Designing a minibinder for a Methanolinea phosphoesterase

A surface that mixes oily and charged groups poses a double problem: a binder has to cover the oily parts without cutting charges off from water and leaving them unpaired. This site, on a phosphoesterase from an unclassified Methanolinea, set phenylalanine, leucine and prolines among aspartates, histidines and lysines. All the structures and binding outcomes described here were computed, and none was measured.

Target sequence: MLLGIMGDSHDHLPNLDKAVHEMNECSVDLILHTGDFISPFTIPALAKCDSRVIGVFGNNDGDRAMLTGKCKESGTVEIQGNFVDFCEGGWRVALLHGHEQKILADLIESGLFDLVVHGHTHKKALFRTGETLVLNPGEICGYLTGDATVATVDMRTKDARFINL

Starting 72-residue minibinder: MTKEELQEKFDKLSKEEFSKIAVKFMKKKLPHFKNLSDEELQKSLGEYYKDVKEYMVNKYPDSPELEEILNQ

Computed backbone of the complex, before any changes:
Amino acid sequence: MLLGIMGDSHDHLPNLDKAVHEMNECSVDLILHTGDFISPFTIPALAKCDSRVIGVFGNNDGDRAMLTGKCKESGTVEIQGNFVDFCEGGWRVALLHGHEQKILADLIESGLFDLVVHGHTHKKALFRTGETLVLNPGEICGYLTGDATVATVDMRTKDARFINL
Amino acid sequence: MTKEELQEKFDKLSKEEFSKIAVKFMKKKLPHFKNLSDEELQKSLGEYYKDVKEYMVNKYPDSPELEEILNQ
């Protein structure tokens, strides 16, 4: 199973379209969005992904009712609150935006997850703590770092990689 | 103006005309968009123009910046 991982879109539609293209070209099986979409018109762009998209709200996602409405219209994009804990491909996965830093640290140190996915800092990160893989895909928007990236995780090979947009 | 009045003004615009307005407005609202080419941003906002229009009407019916742009 191949996961697509992206976040911190911050209304950057040109890069979001590129991110969608890359995810479809890789034929990812599921996309995780770490939050900070921000505006409801980003949801129709995400709906062009061939796979389902599961997201969380970020700290800048203020139009939550409108975002949820567009997600329902799409039928394929869903924002599941502030935290998602799920099992897929024999992995237990945590998804959160990461702006609540103590919660993120506790999840990482818990040893309960095979993968912890977060955003917020806009900075790419990939490291292990024990058996837990920790991944930040960087930012779609590219505003803070100058680099616009998404990531993939191959759950069979345990390979993670970044894709420049 | 009211949401209804703004909707009527937008509905009279072509997709191209609306997209140019949306570029100008988004660049004023989101300063980091200043580094994007108008053409690239116009293309993307145009592709989703119905959703962008809906958003702007619902969120910014009383925006002085938008009213200024519409009167230019």
């Amino acid at each position: 199973m191949l996961l697509g991982i992206m976040g911190d879109s911050h209304d950057h539609l040109p890069n979001l379209d590129k991110a969608v293209h890359e995810m479809n070209e890789c034929s990812v099986d599921l996309i995780l969005h770490t939050g900070d979409f921000i505006s409801p018109f980003t949801i129709p762009a995400l709906a062009k992904c061939d796979s389902r998209v599961i997201g969380v709200f970020g700290n800048n996602d203020g139009d939550r009712a409108m975002l949820t409405g567009k997600c329902k219209e799409s039928g394929t994009v869903e924002i599941q609150g502030n935290f998602v804990d799920f099992c897929e491909g024999g992995w237990r996965v945590a998804l959160l935006h990461g702006h609540e830093q103590k919660i993120l640290a506790d999840l990482i140190e818990s040893g309960l997850f095979d993968l912890v996915v977060h955003g917020h800092t806009h900075k790419k990160a990939l490291f292990r703590t024990g058996e837990t893989l920790v991944l930040n895909p960087g930012e779609i928007c590219g505003y803070l770092t100058g680099d616009a990236t998404v990531a993939t995780v191959d759950m069979r090979t345990k390979d993670a990689r970044f894709i420049n947009l | 103006m009211t949401k209804e009045e703004l909707q009527e003004k937008f509905d009279k615009l072509s997709k191209e005309e609306f997209s140019k307005i949306a570029v100008k407005f988004m660049k004023k609202k989101l300063p980091h968009f200043k580094n994007l080419s108008d053409e690239e941003l116009q293309k993307s906002l145009g592709e989703y123009y119905k959703d962008v229009k809906e958003y702007m009407v619902n969120k910014y019916p009383d925006s002085p910046e938008l009213e200024e742009i519409l009167n230019q």

The starting binder laid its fourth helix across the target's L13, P14, F41 and P44, while the preceding stretch reached the target's D11, H12 and Y143. Each variant was compared with the working design, the best sequence up to that point. Mutations came in groups, so no outcome could be pinned on just one.

The first variant combined E47V, D51N and Y55V, and the calculation strongly disfavored it. The binder's E47 and D51 had formed salt bridges with the target's K48 and K70, respectively, and its Y55 had covered the target's S39, P40 and F41. No reliable binding arrangement emerged, plausibly because two charges and a broad ring vanished together.

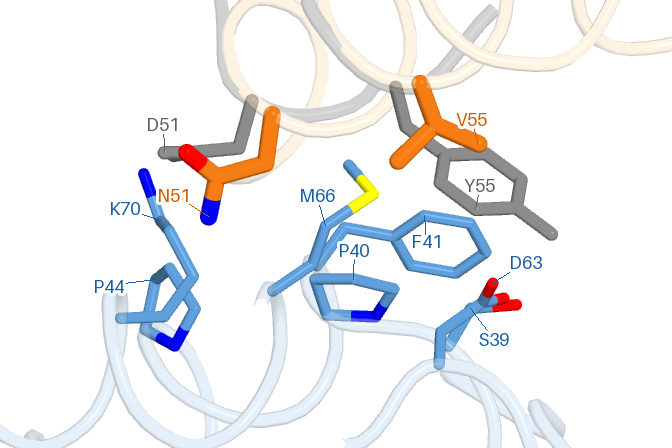
Y55V and D51N overlaid on the working design's pose near target F41 and K70, with old side chains gray, new ones orange and target residues blue. Throughout, dashed lines are the polar contacts of just the one model drawn; the text follows the consensus of the predictions, so the two can differ.

L30W, Y48F and E54S were expected to hurt badly. The binder's Y48 had hydrogen-bonded to the target's D17 and K48, which phenylalanine, lacking a hydroxyl, could not do. Nor could serine keep binder E54's salt bridge to target K70. The new complex was too uncertain to inspect.

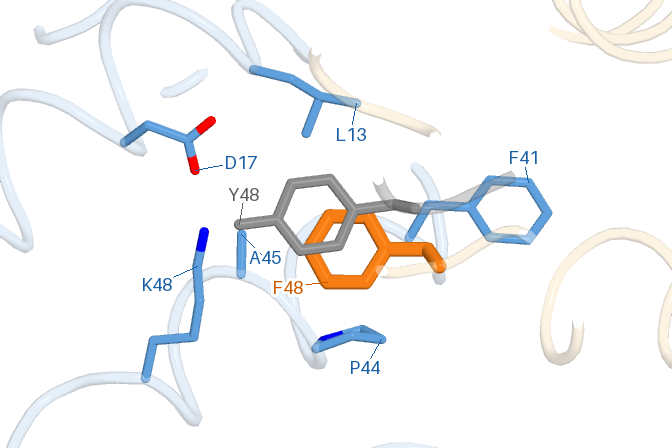
Y48F beside the target's L13, D17 and K48.

Next came F33S, E40V and S44I, heavily disfavored by the calculation. Binder F33 had rested against target D11, H12 and Y143, and binder E40 had paired with target K18. Removing both the ring and the charge may explain why the binder found no clear placement.

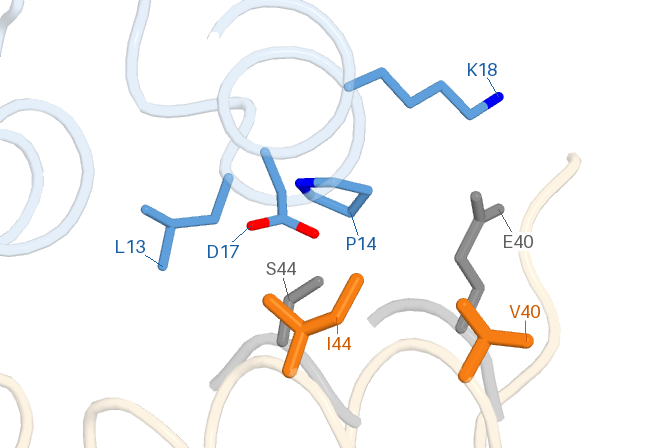
S44I and E40V near target P14, D17 and K18.

With L36G, L45N and E54D, the expected harm was large. Binder L36 had leaned on target H12, while binder L45 had only grazed target L13. The binding geometry became uncertain, perhaps because glycine and asparagine offer less oily surface than leucine and can loosen a fold.

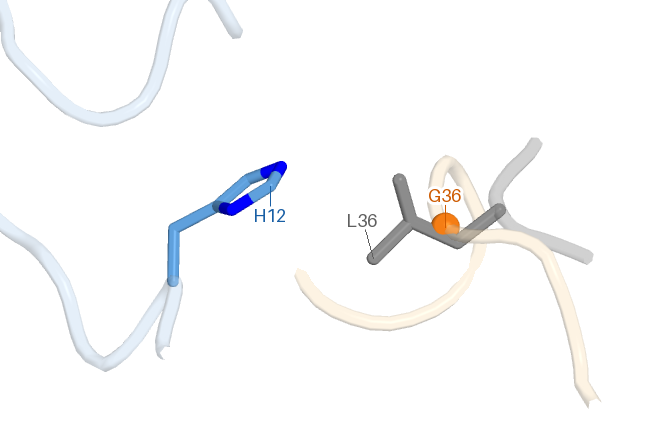
L36G overlaid on the working design's pose beside target H12.

Y48S, D51L and E54D were strongly disfavored. The binder's Y48 had spanned the target's L13, D17, P44, A45 and K48, far more than serine could reach, and leucine could not replace binder D51's charge opposite target K70. No dependable complex was predicted.

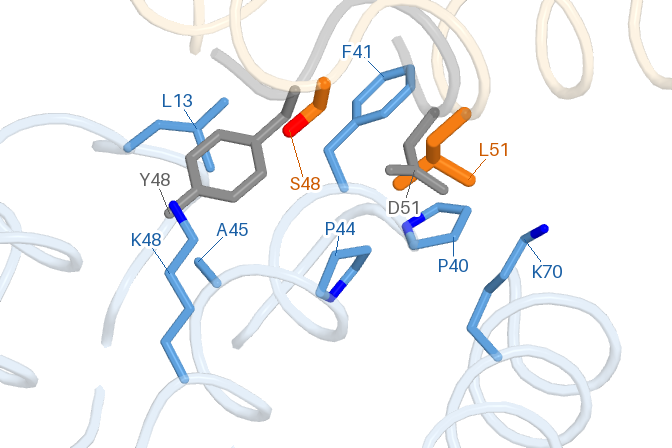
D51L and Y48S among target F41, P44, K48 and K70.

A variant carrying L36F, S44H and K59Q was expected to hurt greatly. Rings replaced smaller binder side chains beside the target's H12, L13 and P14, and binder K59 gave up the charge that paired with target D63. Crowding was possible, but the structure was too doubtful to show it.

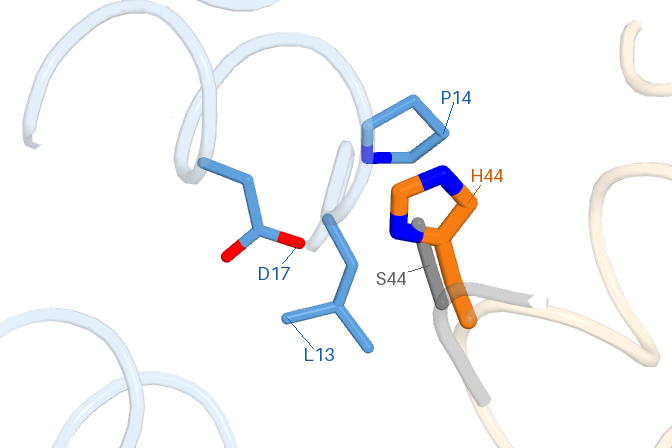
S44H beside target L13, P14 and D17.

L36H, E47S and D51L followed, and the calculation disfavored them by a wide margin. The binder lost the acids that had paired with target K48 and K70, along with its leucine against target H12. Any of these losses might have left it without a settled position.

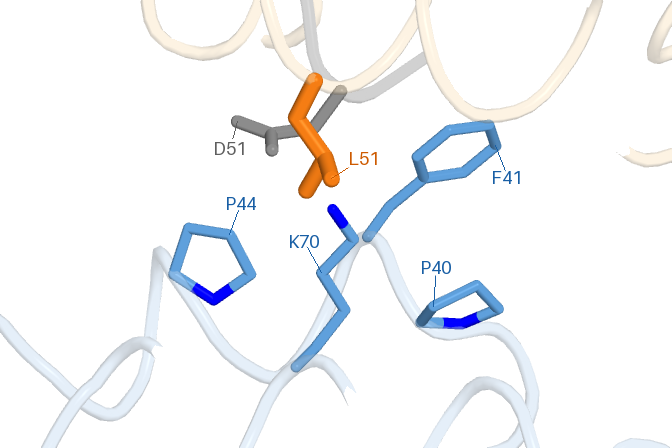
D51L near target F41, P44 and K70.

H32L, E40Y and K59R were expected to do substantial harm. Binder L32 kept contact with target Y143 and added target H10. However, the salt bridges to target K18 and D63 disappeared, as did binder S44's contact with target L13. Binder R59 only brushed target D63, so keeping the charge had not kept the pairing.

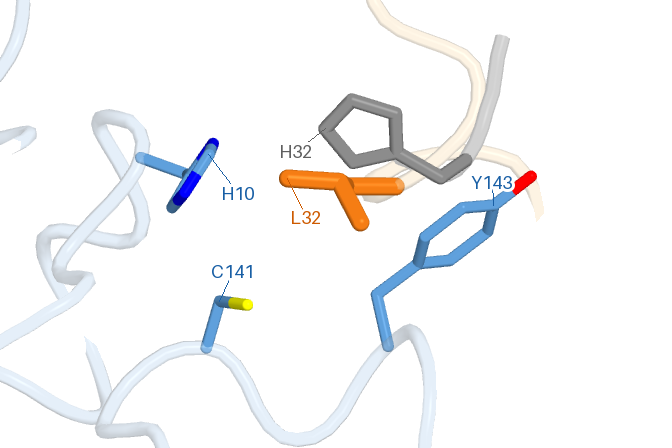
H32L with target H10, C141 and Y143.

The combination of L30Y, L41V and Y55Q was sharply disfavored. Valine shortened the binder side chain that met target P14, and glutamine removed the ring lying against target P40 and F41. Thinner packing in both places was a plausible cause, though the new contacts could not be determined.

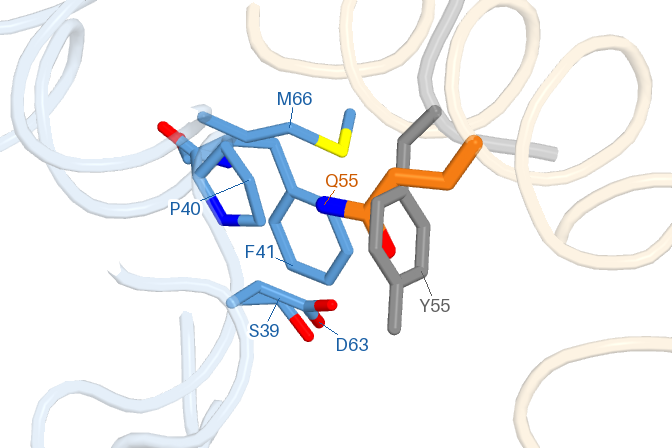
Y55Q overlaid on the working design's pose near target S39, P40 and F41.

Together, L36H, S44H and V52M were expected to hurt severely. Binder S44 had fitted against target L13 and P14, and binder V52 against target F41. Their replacements may have had unsuitable shapes, but there was no trustworthy complex in which to check.

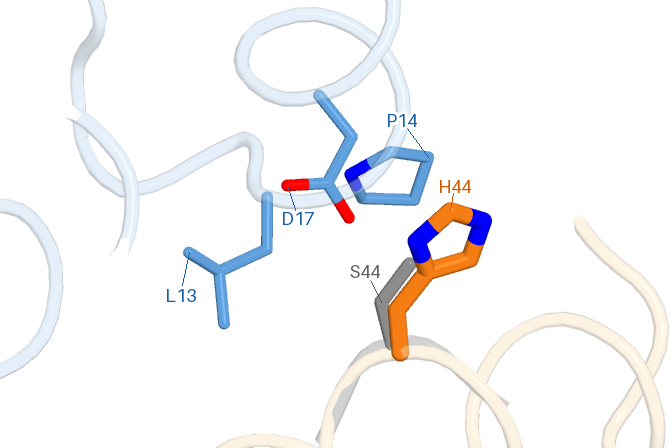
S44H facing the target's L13, P14 and D17.

F33E, E40R and S44T were strongly disfavored by the calculation. An acid replaced the binder ring next to target D11, and a base replaced the partner of target K18. The binder's placement was unresolved, possibly because both mutations brought like charges together.

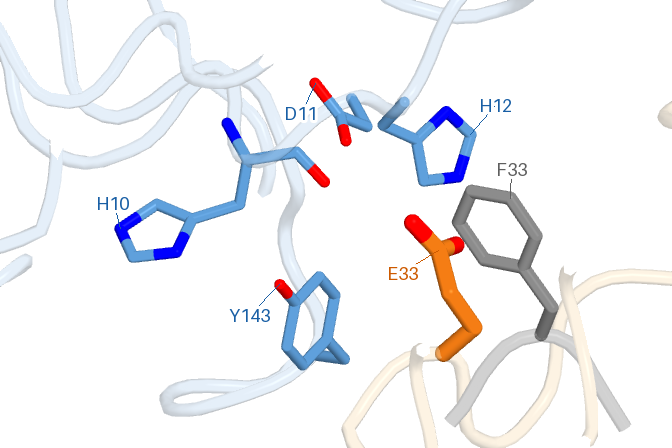
F33E near target D11, H12 and Y143.

For E47K, V52M and Y55L, the expected damage was again large. Lysine reversed the binder charge that had attracted target K48, while the other mutations reshaped the cover over target F41 and removed the hydroxyl bonded to target S39. No convincing binding mode remained.

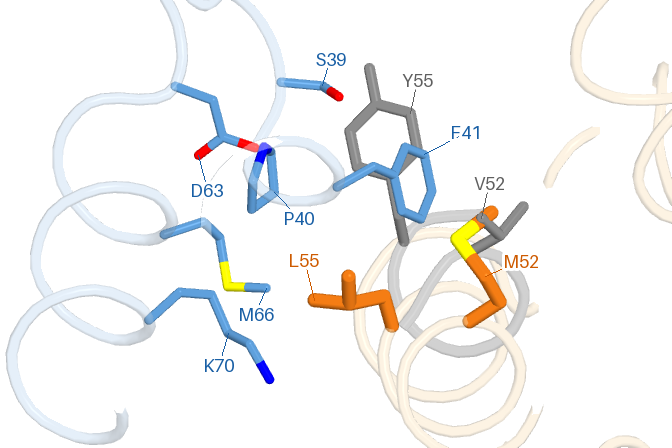
Y55L and V52M around target S39, P40 and F41.

L36H, Y48D and V52D made a heavily disfavored variant. Binder Y48 and V52 had between them covered the target's nonpolar L13, F41, P44 and A45. Burying aspartates there would mean stripping water from their charges, a likely reason that no firm placement appeared.

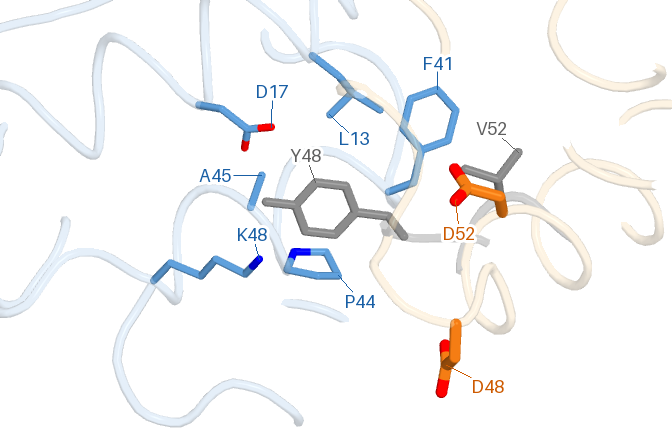
Y48D and V52D overlaid on the working design's pose near target L13, F41 and P44.

F33M, Y49W and D51Y were expected to hurt, though less than the preceding sets. Binder M33 held on to target D11 but lost target H12 and Y143. Binder Y51 lay against target F41, P44 and K70 without the old salt bridge, and binder position 49 made no lasting contact before or after. New hydrogen bonds from binder S44 and Y55 to target D17 and D63 apparently did not compensate.

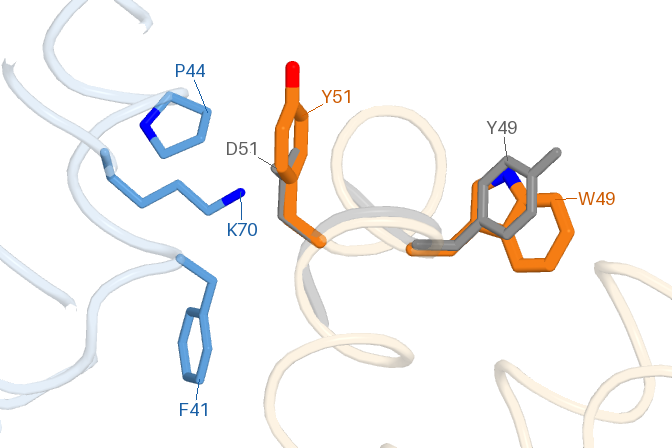
D51Y and Y49W with target F41, P44 and K70.

H32W, S44G and E47I were disfavored by a large margin. Binder W32 hydrogen-bonded to the backbone of target H10 and touched target I38 and Y143. Yet binder G44 and I47 scarcely reached the target, and binder E40 and L41 both lost their packing against target P14. That looser hold may have outweighed the tryptophan's new contacts.

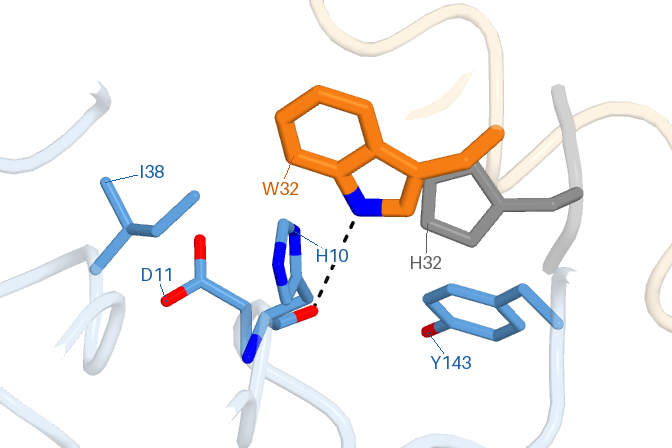
H32W among target H10, I38 and Y143.

Introducing M26Y, D51L and E54F was expected to hurt badly. Both binder acids that had paired with target K70 became nonpolar, and a rigid ring replaced the flexible methionine on target F41. The predicted complex was unreliable, perhaps in part because that lysine had lost its partners.

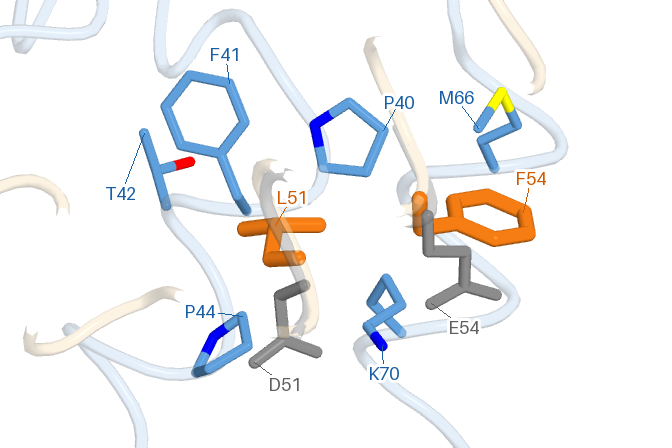
D51L and E54F overlaid on the working design's pose near target F41, P44 and K70.

L30M, F33L and L41Y were favored by the calculation. Where binder L41 had touched only target P14, Y41 also reached target L13 and hydrogen-bonded to the backbone of target D11. Binder M30 stayed against target D11, and binder L33 kept target D11 and H12 but released Y143, which binder K34 now met. Farther along, binder Y55 gained packing with target M66 and a hydrogen bond to target D63, while binder Y48 lost its packing against target D17. The new tyrosine's ability to cover oily surface and reach a backbone partner offered a plausible explanation. All three mutations were carried into the working design.

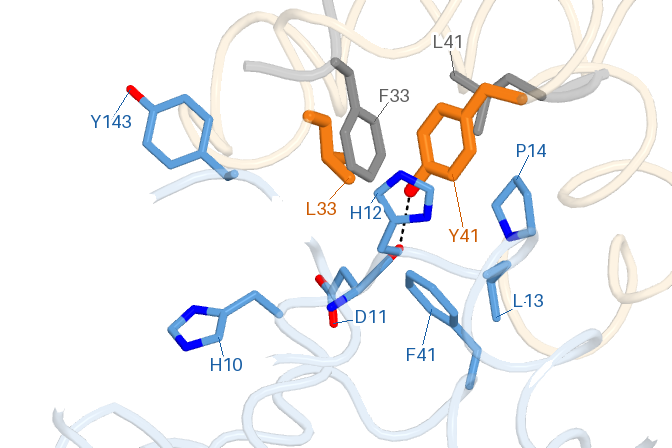
F33L and L41Y beside target D11, H12, L13 and P14.

On that background, H32Q, L36I and S44K were expected to help. Binder K44 kept serine's contacts with target L13 and P14 and added a salt bridge to target D17. Lysine probably suited this spot because its hydrocarbon stem could lie on nonpolar surface while its tip reached the acid. Binder I36 preserved contact with target H12 and P14. Binder Q32 kept target Y143 but lost the hydrogen bond and packing that histidine had by then made with target H10, which binder M30 now touched. Binder L33 and K34 let go of target H12 and Y143, respectively. These three mutations also joined the working design.

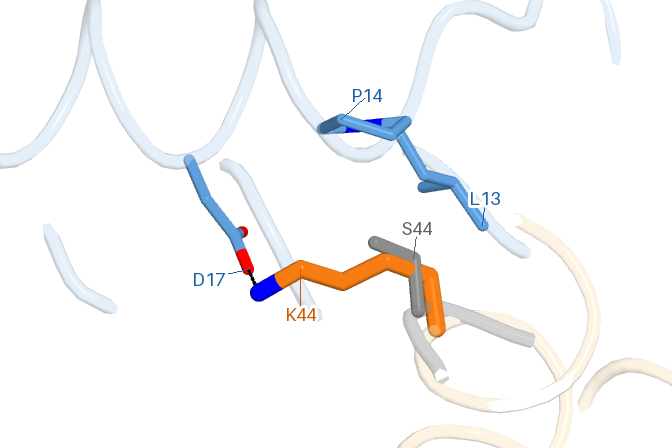
S44K with target L13, P14 and D17.

Q32K, Y41F and E47K were strongly disfavored. Phenylalanine removed the binder hydroxyl suited to bonding with the backbone of target D11, while lysines replaced the glutamine on target Y143 and the glutamate near target D17. Although a like-charge pairing was gone, the binder could no longer be placed with confidence. This fitted a role for the hydroxyl, but either lysine could also have been responsible.

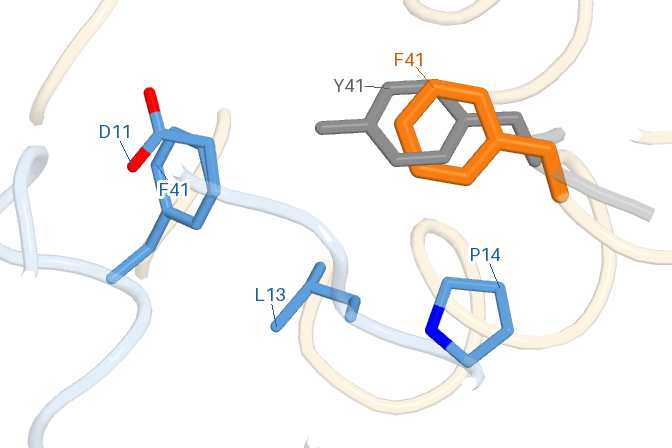
Y41F near target D11, L13 and P14.

The best design overall therefore carried L30M, H32Q, F33L, L36I, L41Y and S44K, and the calculation favored it strongly over the start.

Final sequence: MTKEELQEKFDKLSKEEFSKIAVKFMKKKMPQLKNISDEEYQKKLGEYYKDVKEYMVNKYPDSPELEEILNQ

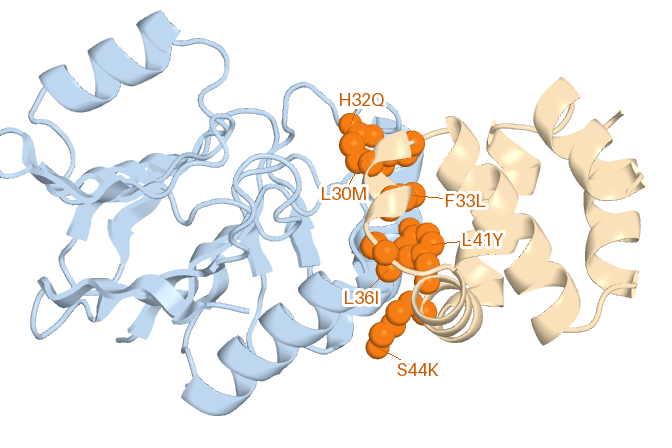
The final complex, with the target pale blue, the binder pale orange and side chains that differ from the start as orange spheres.

Against this target, the predictions favored a helix bearing side chains that were partly oily and partly polar. Tyrosine at binder position 41 covered target L13 and P14 and bonded to the D11 backbone, while lysine at binder 44 crossed the same patch to target D17. Binder Y48 lay over target L13, P44 and A45 and hydrogen-bonded to target D17 and K48. Binder Y55 covered target P40, F41 and M66, with the binder's nonpolar M26, L45 and V52 also gathered around that phenylalanine.

Around this center, the predictions favored acids at binder 51 and 54 for target K70 and lysine at binder 59 for target D63. They also favored methionine at binder 30 against target H10 and D11, glutamine at binder 32 against target Y143, and a branched nonpolar residue at binder 36 against target H12 and P14.

With the caution that every mutation was judged in company, the predictions favored avoiding replacements for the binder's interface tyrosines, acids against the oily patch, glycine or rings at binder 36 and 44, and loss of the charges facing target K70 and D63. New contacts at the edge of the site were not enough when packing or salt bridges along the main helix were lost.